The binder covered a surface on the RES domain-containing protein of Nitrococcus mobilis where a helix, offering both hydrophobic side chains and arginines, lay beside loops and strands bearing several acidic residues.

Target sequence: MGRNGSGIMSVRSDAGRIYPLSLVRLLQDNRRYQGTKAVSEGNRSDGFRPAFLDPDTNIVYPSCQADGRLAAVHCLEGLPDELVVSRDEAGHVLEAKPGLIAGFLYGGRFYSREEALRLSQEP

Starting minibinder, 72 residues: SGGFTDEQAYELNEIMKDMIKNGGKLSKENKTRMKKVIRKSNADKETRKMVLDAIKERISPKTYSQLSKILL

This is the structural model for those sequences.
């Protein structure tokens, strides 16, 4: 079953609605998915790599630390300015572009966190 | 253990932005907003502490104490 789902999928469906990708949500999701195959850090293998999808452009951005290195978890600090909505006075990202989807790259394909989790739990 | 819904996480982030914008102070209005979000949430203590930790460096010690009473 596809994620674009049932019936009329208005602009208020699941992505890009009224809830930008906030720091609070991202940190909570990182803890929720920690330790699954879907969030295995890249220093061990070339498995699922944390990334963000911008559905407006279909561009996938790897999750990076502030210094540009690939991050083992989703973090906002390495996002290019075009995806940042707000920062604090020290420059830390507080809010990213509405509709930005946190997920993973695997085998050249982007997977949502939920998809990656389901795949990691299959025998 | 539970966490915040997308709506709850957004509201908490908006409160955080307002505090930072207003010199790291917790207004009476934002105190009420935060208490309401926490009361309605199923978030566990570790998740609520995560919110406090995310803003700790941007608020006064007085505000940190106030938030700790609400979140923890």
């Amino acid at each position: 079953m596809g994620r674009n789902g049932s019936g009329i999928m208005s602009v208020r469906s699941d992505a890009g609605r009224i809830y930008p990708l906030s720091l609070v949500r991202l940190l909570q999701d990182n803890r929720r998915y920690q330790g699954t195959k879907a969030v295995s850090e890249g220093n061990r293998s070339d498995g699922f790599r944390p990334a963000f999808l911008d559905p407006d452009t279909n561009i996938v951005y790897p999750s990076c630390q502030a210094d540009g290195r690939l991050a083992a978890v989703h973090c906002l600090e390495g996002l290019p300015d075009e995806l940042v909505v707000s920062r604090d006075e020290a420059g830390h990202v507080l809010e990213a572009k509405p509709g930005l989807i946190a997920g993973f790259l695997y085998g050249g394909r982007f997977y949502s966190r939920e998809e990656a989790l389901r795949l990691s739990q299959e025998p | 253990s539970g966490g915040f819904t997308d709506e709850q996480a957004y509201e908490l982030n908006e409160i955080m932005k307002d505090m930072i914008k207003n010199g790291g102070k917790l207004s009476k209005e934002n105190k009420t907003r935060m208490k309401k979000v926490i009361r309605k949430s199923n978030a566990d203590k570790e998740t609520r502490k995560m919110v406090l930790d995310a803003i700790k460096e941007r608020i006064s010690p007085k505000t940190y104490s106030q938030l700790s009473k609400i979140l923890l």

The binder's first helix ran past target Tyr19, Val24 and Leu94, while its third faced target Leu27, Gln28 and Arg31. All structures and binding effects were computed, not measured. Each variant carried mutations in the incumbent, the best binder so far.

With glutamate in place of both Asn13 and Lys17, the first variant ranked worse. Asn13 had hydrogen-bonded to the backbone of target Leu94, and Lys17 had paired with target Glu95. Charge repulsion was a plausible cause, but the variant could not be placed reliably on the target.

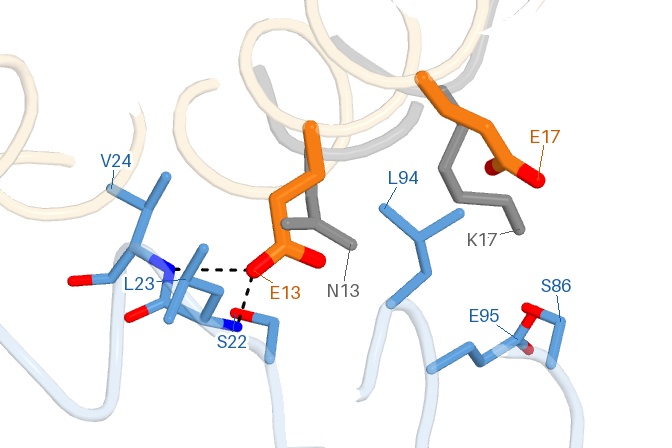
Glutamates (orange) in place of Asn13 and Lys17 (gray), with target Ser22, Leu94 and Glu95 (blue). These views use one predicted model apiece and draw its polar contacts as dashes; the text goes by what most predictions agree on, which may be fewer bonds.

Tyrosine in place of Met50 was predicted to be tolerated, without benefit. The ring kept target Leu27 and Arg31 but gave up Gln28. Added packing elsewhere may have offset the loss of binder Arg58's salt bridge to target Asp88.

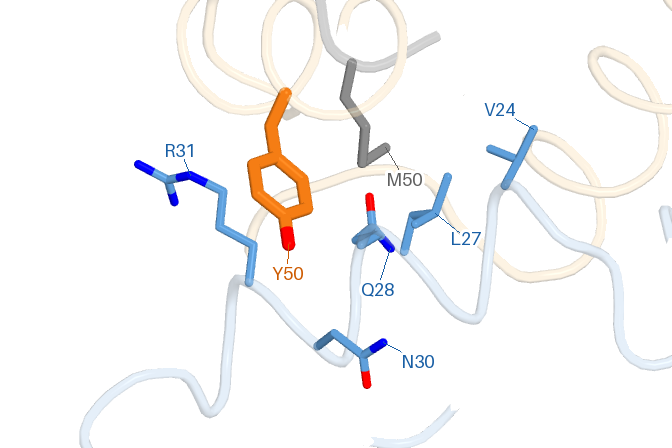
Tyrosine in place of Met50, with target Leu27, Gln28 and Arg31.

Threonine in place of Ala9 left the ranking essentially unchanged. Both residues rested against target Val24 and Arg25, so the extra atoms found no new partner.

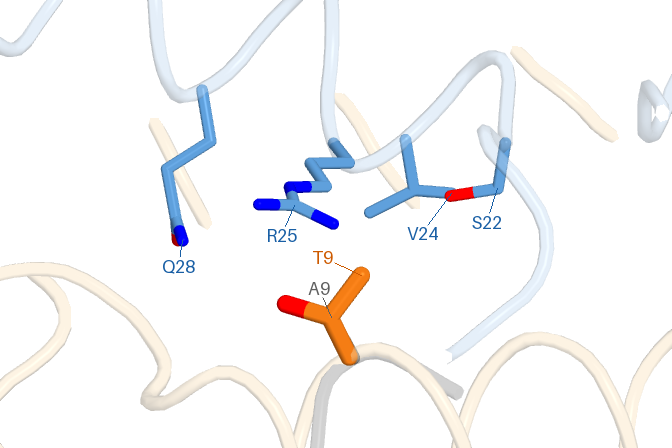
Threonine in place of Ala9, with target Val24 and Arg25.

Isoleucine in place of Leu12, with serine in place of Ala54, ranked about level with the incumbent. Isoleucine preserved the hydrophobic contact with target Val24, and serine, like alanine, only grazed the target helix.

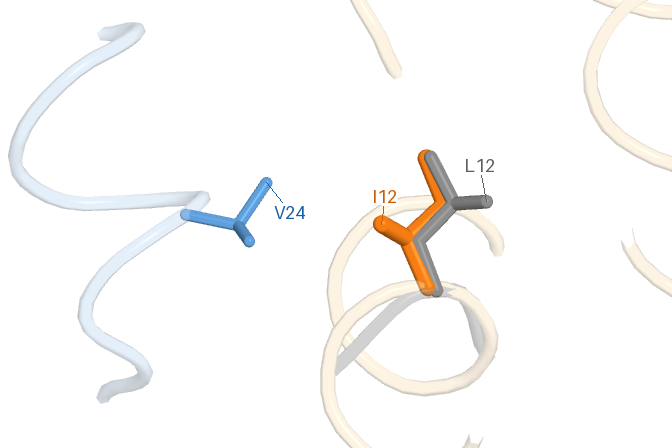
Isoleucine in place of Leu12, with target Val24.

Tyrosine in place of Gly3 and leucine in place of Ile20 were together predicted to be advantageous, and both were kept. Glycine had scarcely reached target Gln28, whereas tyrosine lay against Gln28, Arg31 and Arg32, whose flat polar groups suit an aromatic ring. Leucine retained isoleucine's target partners, Asp88 and Leu94.

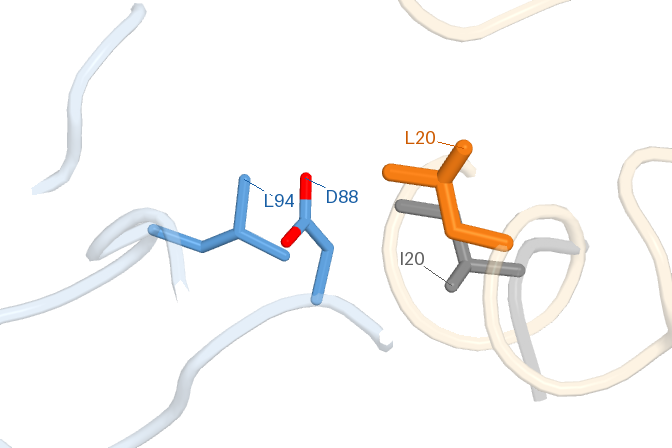
Leucine in place of Ile20, with target Asp88 and Leu94.

Asparagine in place of Lys17 made little difference to predicted binding. The salt bridge to target Glu95 disappeared, as did binder Thr47's hydrogen bond to target Arg31, but a new hydrogen bond to the backbone of target Leu94 perhaps compensated.

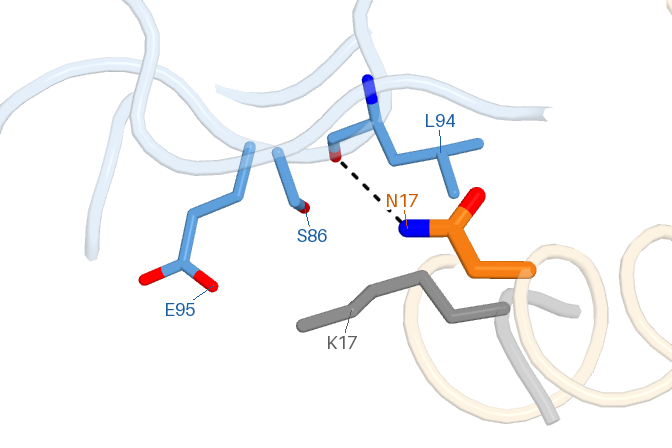
Asparagine in place of Lys17, with target Leu94 and Glu95.

With isoleucine in place of Met50, the modelled interaction got stronger, giving a new incumbent. Methionine had contacted target Leu27 and Gln28, and isoleucine added Arg31. Its branched, less flexible side chain may have fitted this helix more snugly.

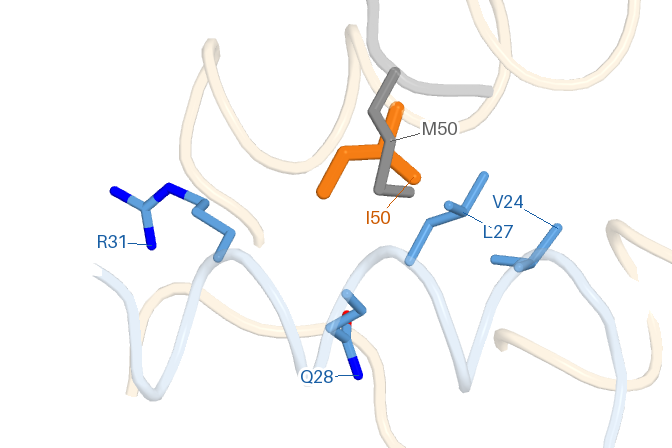
Isoleucine in place of Met50, with target Leu27, Gln28 and Arg31.

A variant with valine in place of Lys17 and leucine in place of Glu46 ranked higher and was adopted. Valine gave up the salt bridge but stayed against target Leu94 and Glu95, while leucine remained on target Arg31. Binder Asn13 gained hydrogen bonds to the target backbone at Leu23 and Val24. Nonpolar contact with the carbon stems of charged residues may have helped, though neither mutation could be credited alone.

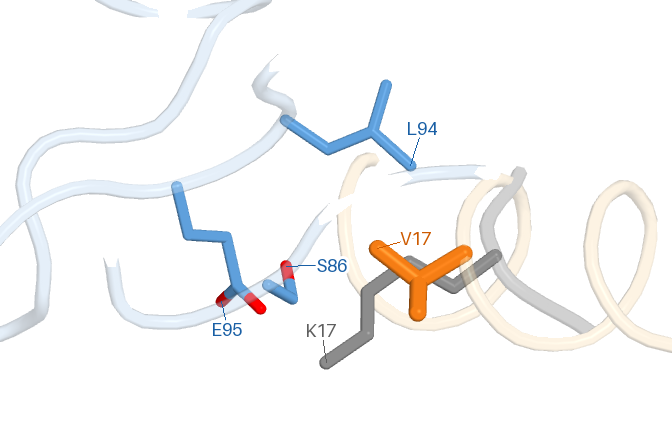
Valine in place of Lys17, with target Ser86, Leu94 and Glu95.

Aspartate in place of Tyr3, combined with tyrosine in place of Thr47, was predicted to be severely damaging. Despite its complementary charge, aspartate lost target Arg31 and Arg32, keeping only Gln28. The new tyrosine exchanged threonine's hydrogen bond to target Arg31 for packing against Gln28 and Arg31.

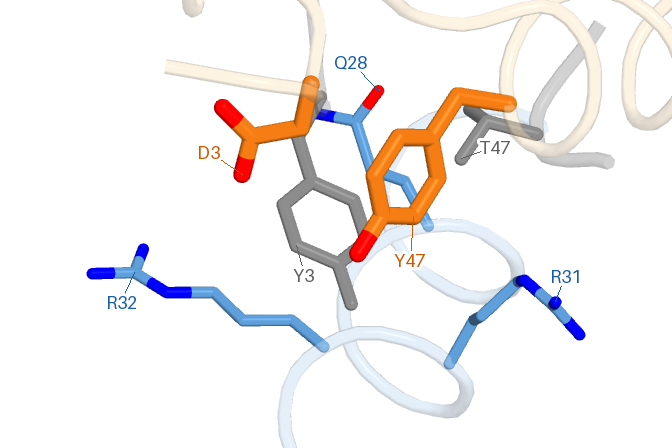
Aspartate in place of Tyr3 and tyrosine in place of Thr47, with target Gln28, Arg31 and Arg32.

Histidine in place of Tyr3 ranked far lower. The smaller ring held target Gln28 and Arg32 but lost Arg31, and binder Asp6 lost its salt bridge to target Arg25, suggesting that the disturbance spread into the first helix.

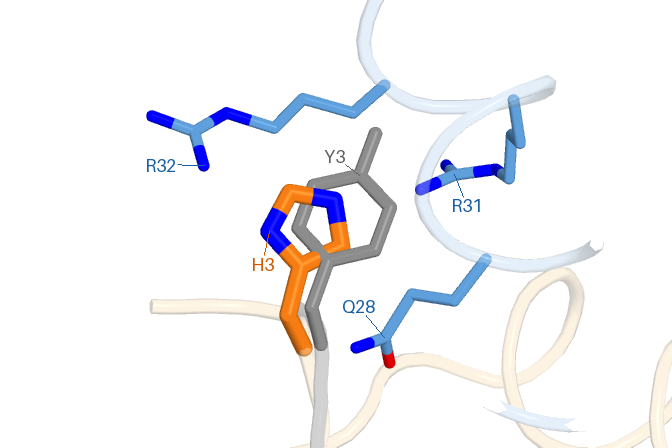
Histidine in place of Tyr3, with target Gln28, Arg31 and Arg32.

With phenylalanine in place of Leu46 and arginine in place of Ile50, the binder was predicted to bind much more weakly. Phenylalanine still met target Arg31. Arginine hydrogen-bonded to target Gln34 but abandoned Leu27 and brought positive charge beside Arg31, probably a poor exchange.

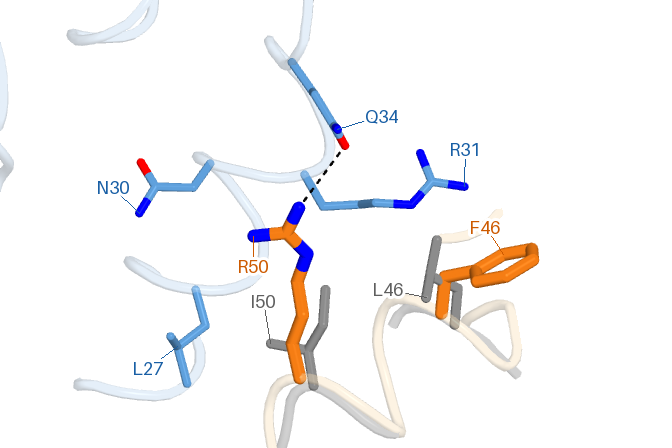
Phenylalanine in place of Leu46 and arginine in place of Ile50, with target Leu27, Arg31 and Gln34.

Phenylalanine in place of Tyr3, alongside alanine in place of Ile50, ranked far worse. Phenylalanine preserved tyrosine's partners, whereas alanine lost target Arg31 and hardly reached Leu27. The contacts pointed to lost bulk at position 50, although the missing tyrosine hydroxyl could also have mattered.

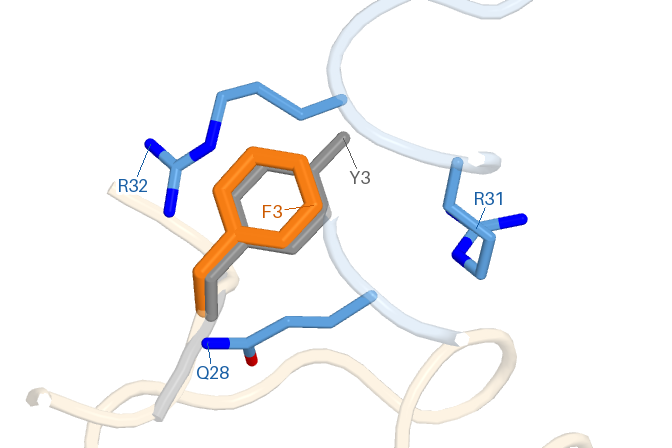
Phenylalanine in place of Tyr3, with target Gln28, Arg31 and Arg32.

The variant with leucine in place of Thr47 was predicted to bind more tightly and became the incumbent. A hydrogen bond to target Arg31 gave way to packing against Gln28 and Arg31. The larger nonpolar surface apparently outweighed that bond and other losses, including binder Tyr3's contact with target Arg31.

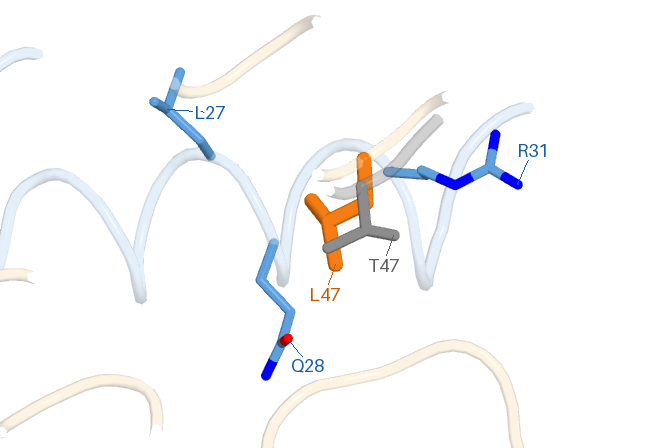
Leucine in place of Thr47, with target Leu27, Gln28 and Arg31.

Glycine in place of Tyr3 and lysine in place of Glu14 made the modelled interaction much weaker. The ring's packing against target Gln28 and Arg32 vanished. Lysine removed a like-charge pairing with target Glu95, but only brushed that residue and formed no salt bridge.

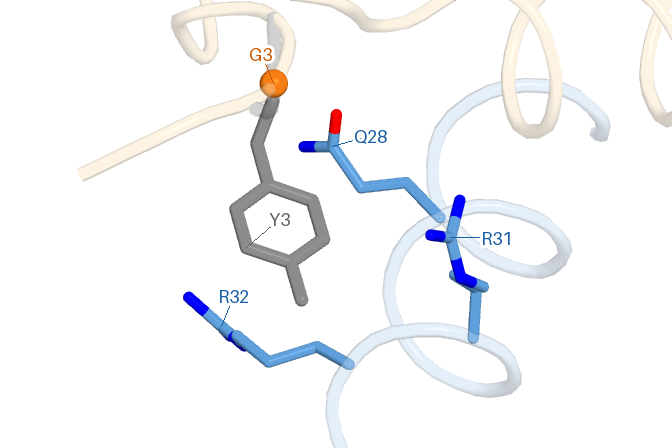
Glycine in place of Tyr3, with target Gln28, Arg31 and Arg32.

Glutamine in place of Tyr10, with valine in place of Leu20, ranked far below the incumbent. Glutamine kept target Pro20 but lost Tyr19. Valine kept target Leu94 but lost Asp88 and a backbone hydrogen bond to Glu89. Either loss could have contributed.

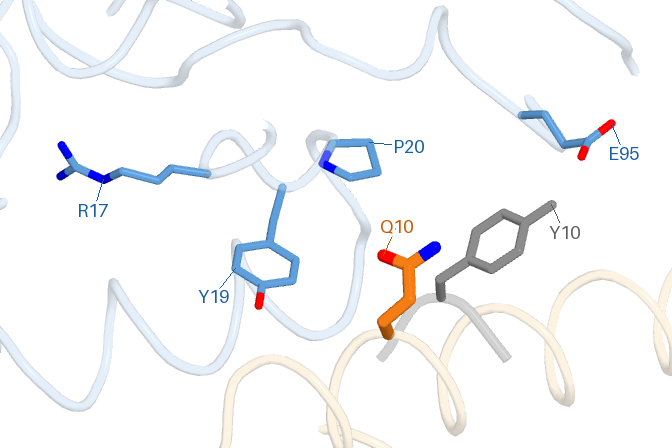
Glutamine in place of Tyr10, with target Tyr19 and Pro20.

Leucine in place of Tyr10 and glutamate in place of Ala54 were jointly predicted to be very damaging. Leucine retained target Tyr19 and Pro20, and glutamate added target Leu23 to the existing Leu27 contact. The cost may have come from pressing a charge against leucines, from losing the aromatic ring, or from both.

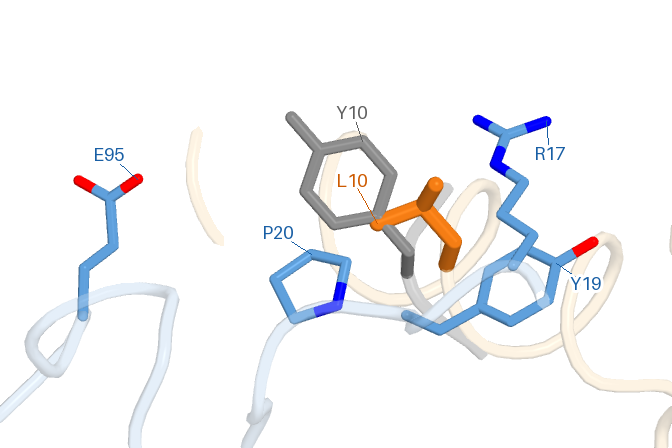
Leucine in place of Tyr10, with target Tyr19 and Pro20.

On its own, glycine in place of Tyr3 ranked lower. Packing against target Gln28 and Arg32 was again lost, and binder Leu47 parted from target Arg31. This isolated a contribution from the tyrosine, which may also have steadied nearby contacts.

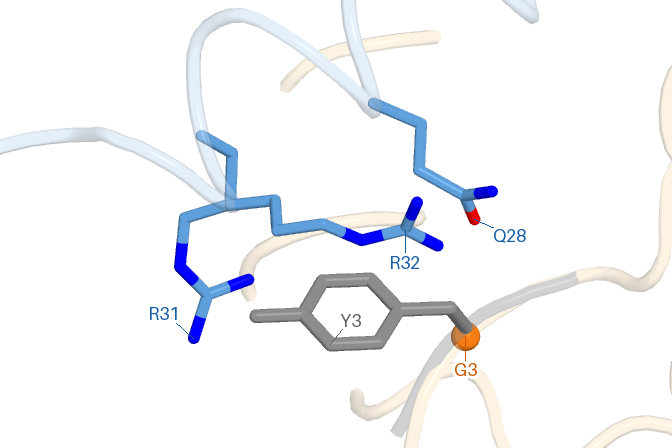
Glycine in place of Tyr3, with target Gln28, Arg31 and Arg32.

Aspartate in place of Glu14 ranked far worse. Glutamate had sat near the like-charged target Glu95; aspartate had no persistent partner, and binder Val17 lost touch with target Ser86. These small changes did not explain so large a drop.

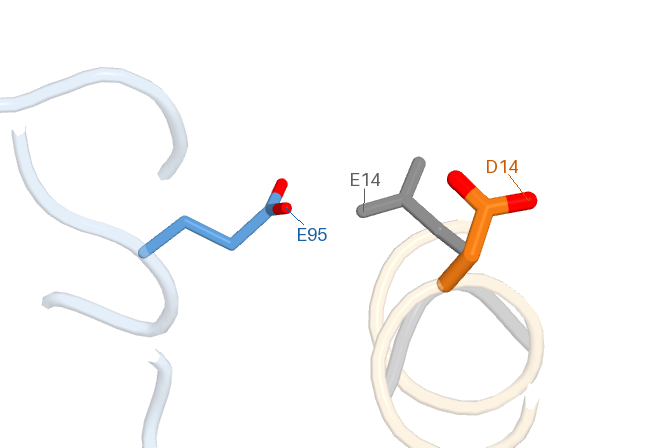
Aspartate in place of Glu14, with target Glu95.

The best design therefore carried Tyr3, Val17, Leu20, Leu46, Leu47 and Ile50. It ranked far above the start, and its interface was predicted with confidence.

Final sequence: SGYFTDEQAYELNEIMVDMLKNGGKLSKENKTRMKKVIRKSNADKLLRKIVLDAIKERISPKTYSQLSKILL

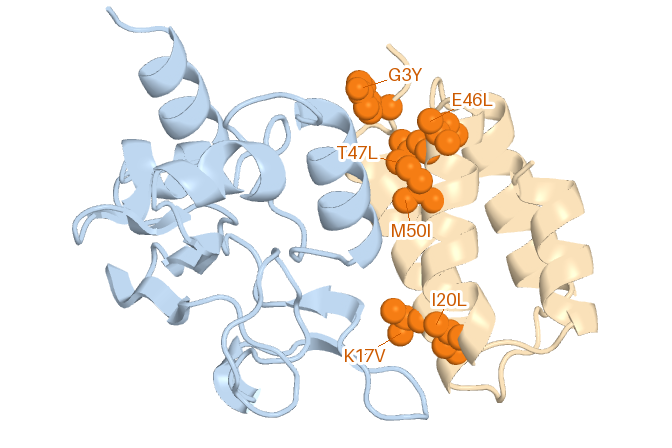
The final complex, with the target pale blue, the binder pale orange and the mutated side chains as orange spheres.

Against the target helix, the predictions favored tyrosine at binder position 3, covering target Gln28 and Arg32, and branched aliphatic residues at 46, 47 and 50, covering target Leu27, Gln28 and Arg31. Single mutations supported Tyr3, Leu47 and Ile50. Leu46 was supported only in combination, as were Val17 and Leu20, which lay over target Leu94. The favored interface also retained binder Tyr10 against target Tyr19 and Pro20, Asn13 bonded to the target backbone, and salt bridges from binder Asp6 and Arg58 to target Arg25 and Asp88, respectively.

The predictions disfavored glycine or histidine at binder position 3 and shortening Glu14. Paired mutations argued less firmly against charge at 13, 50 or 54, smaller residues at 20 or 50, and removing the ring at 10. Although this surface was rich in charges, the predicted gains came with aromatic and aliphatic side chains, and none with an added charge.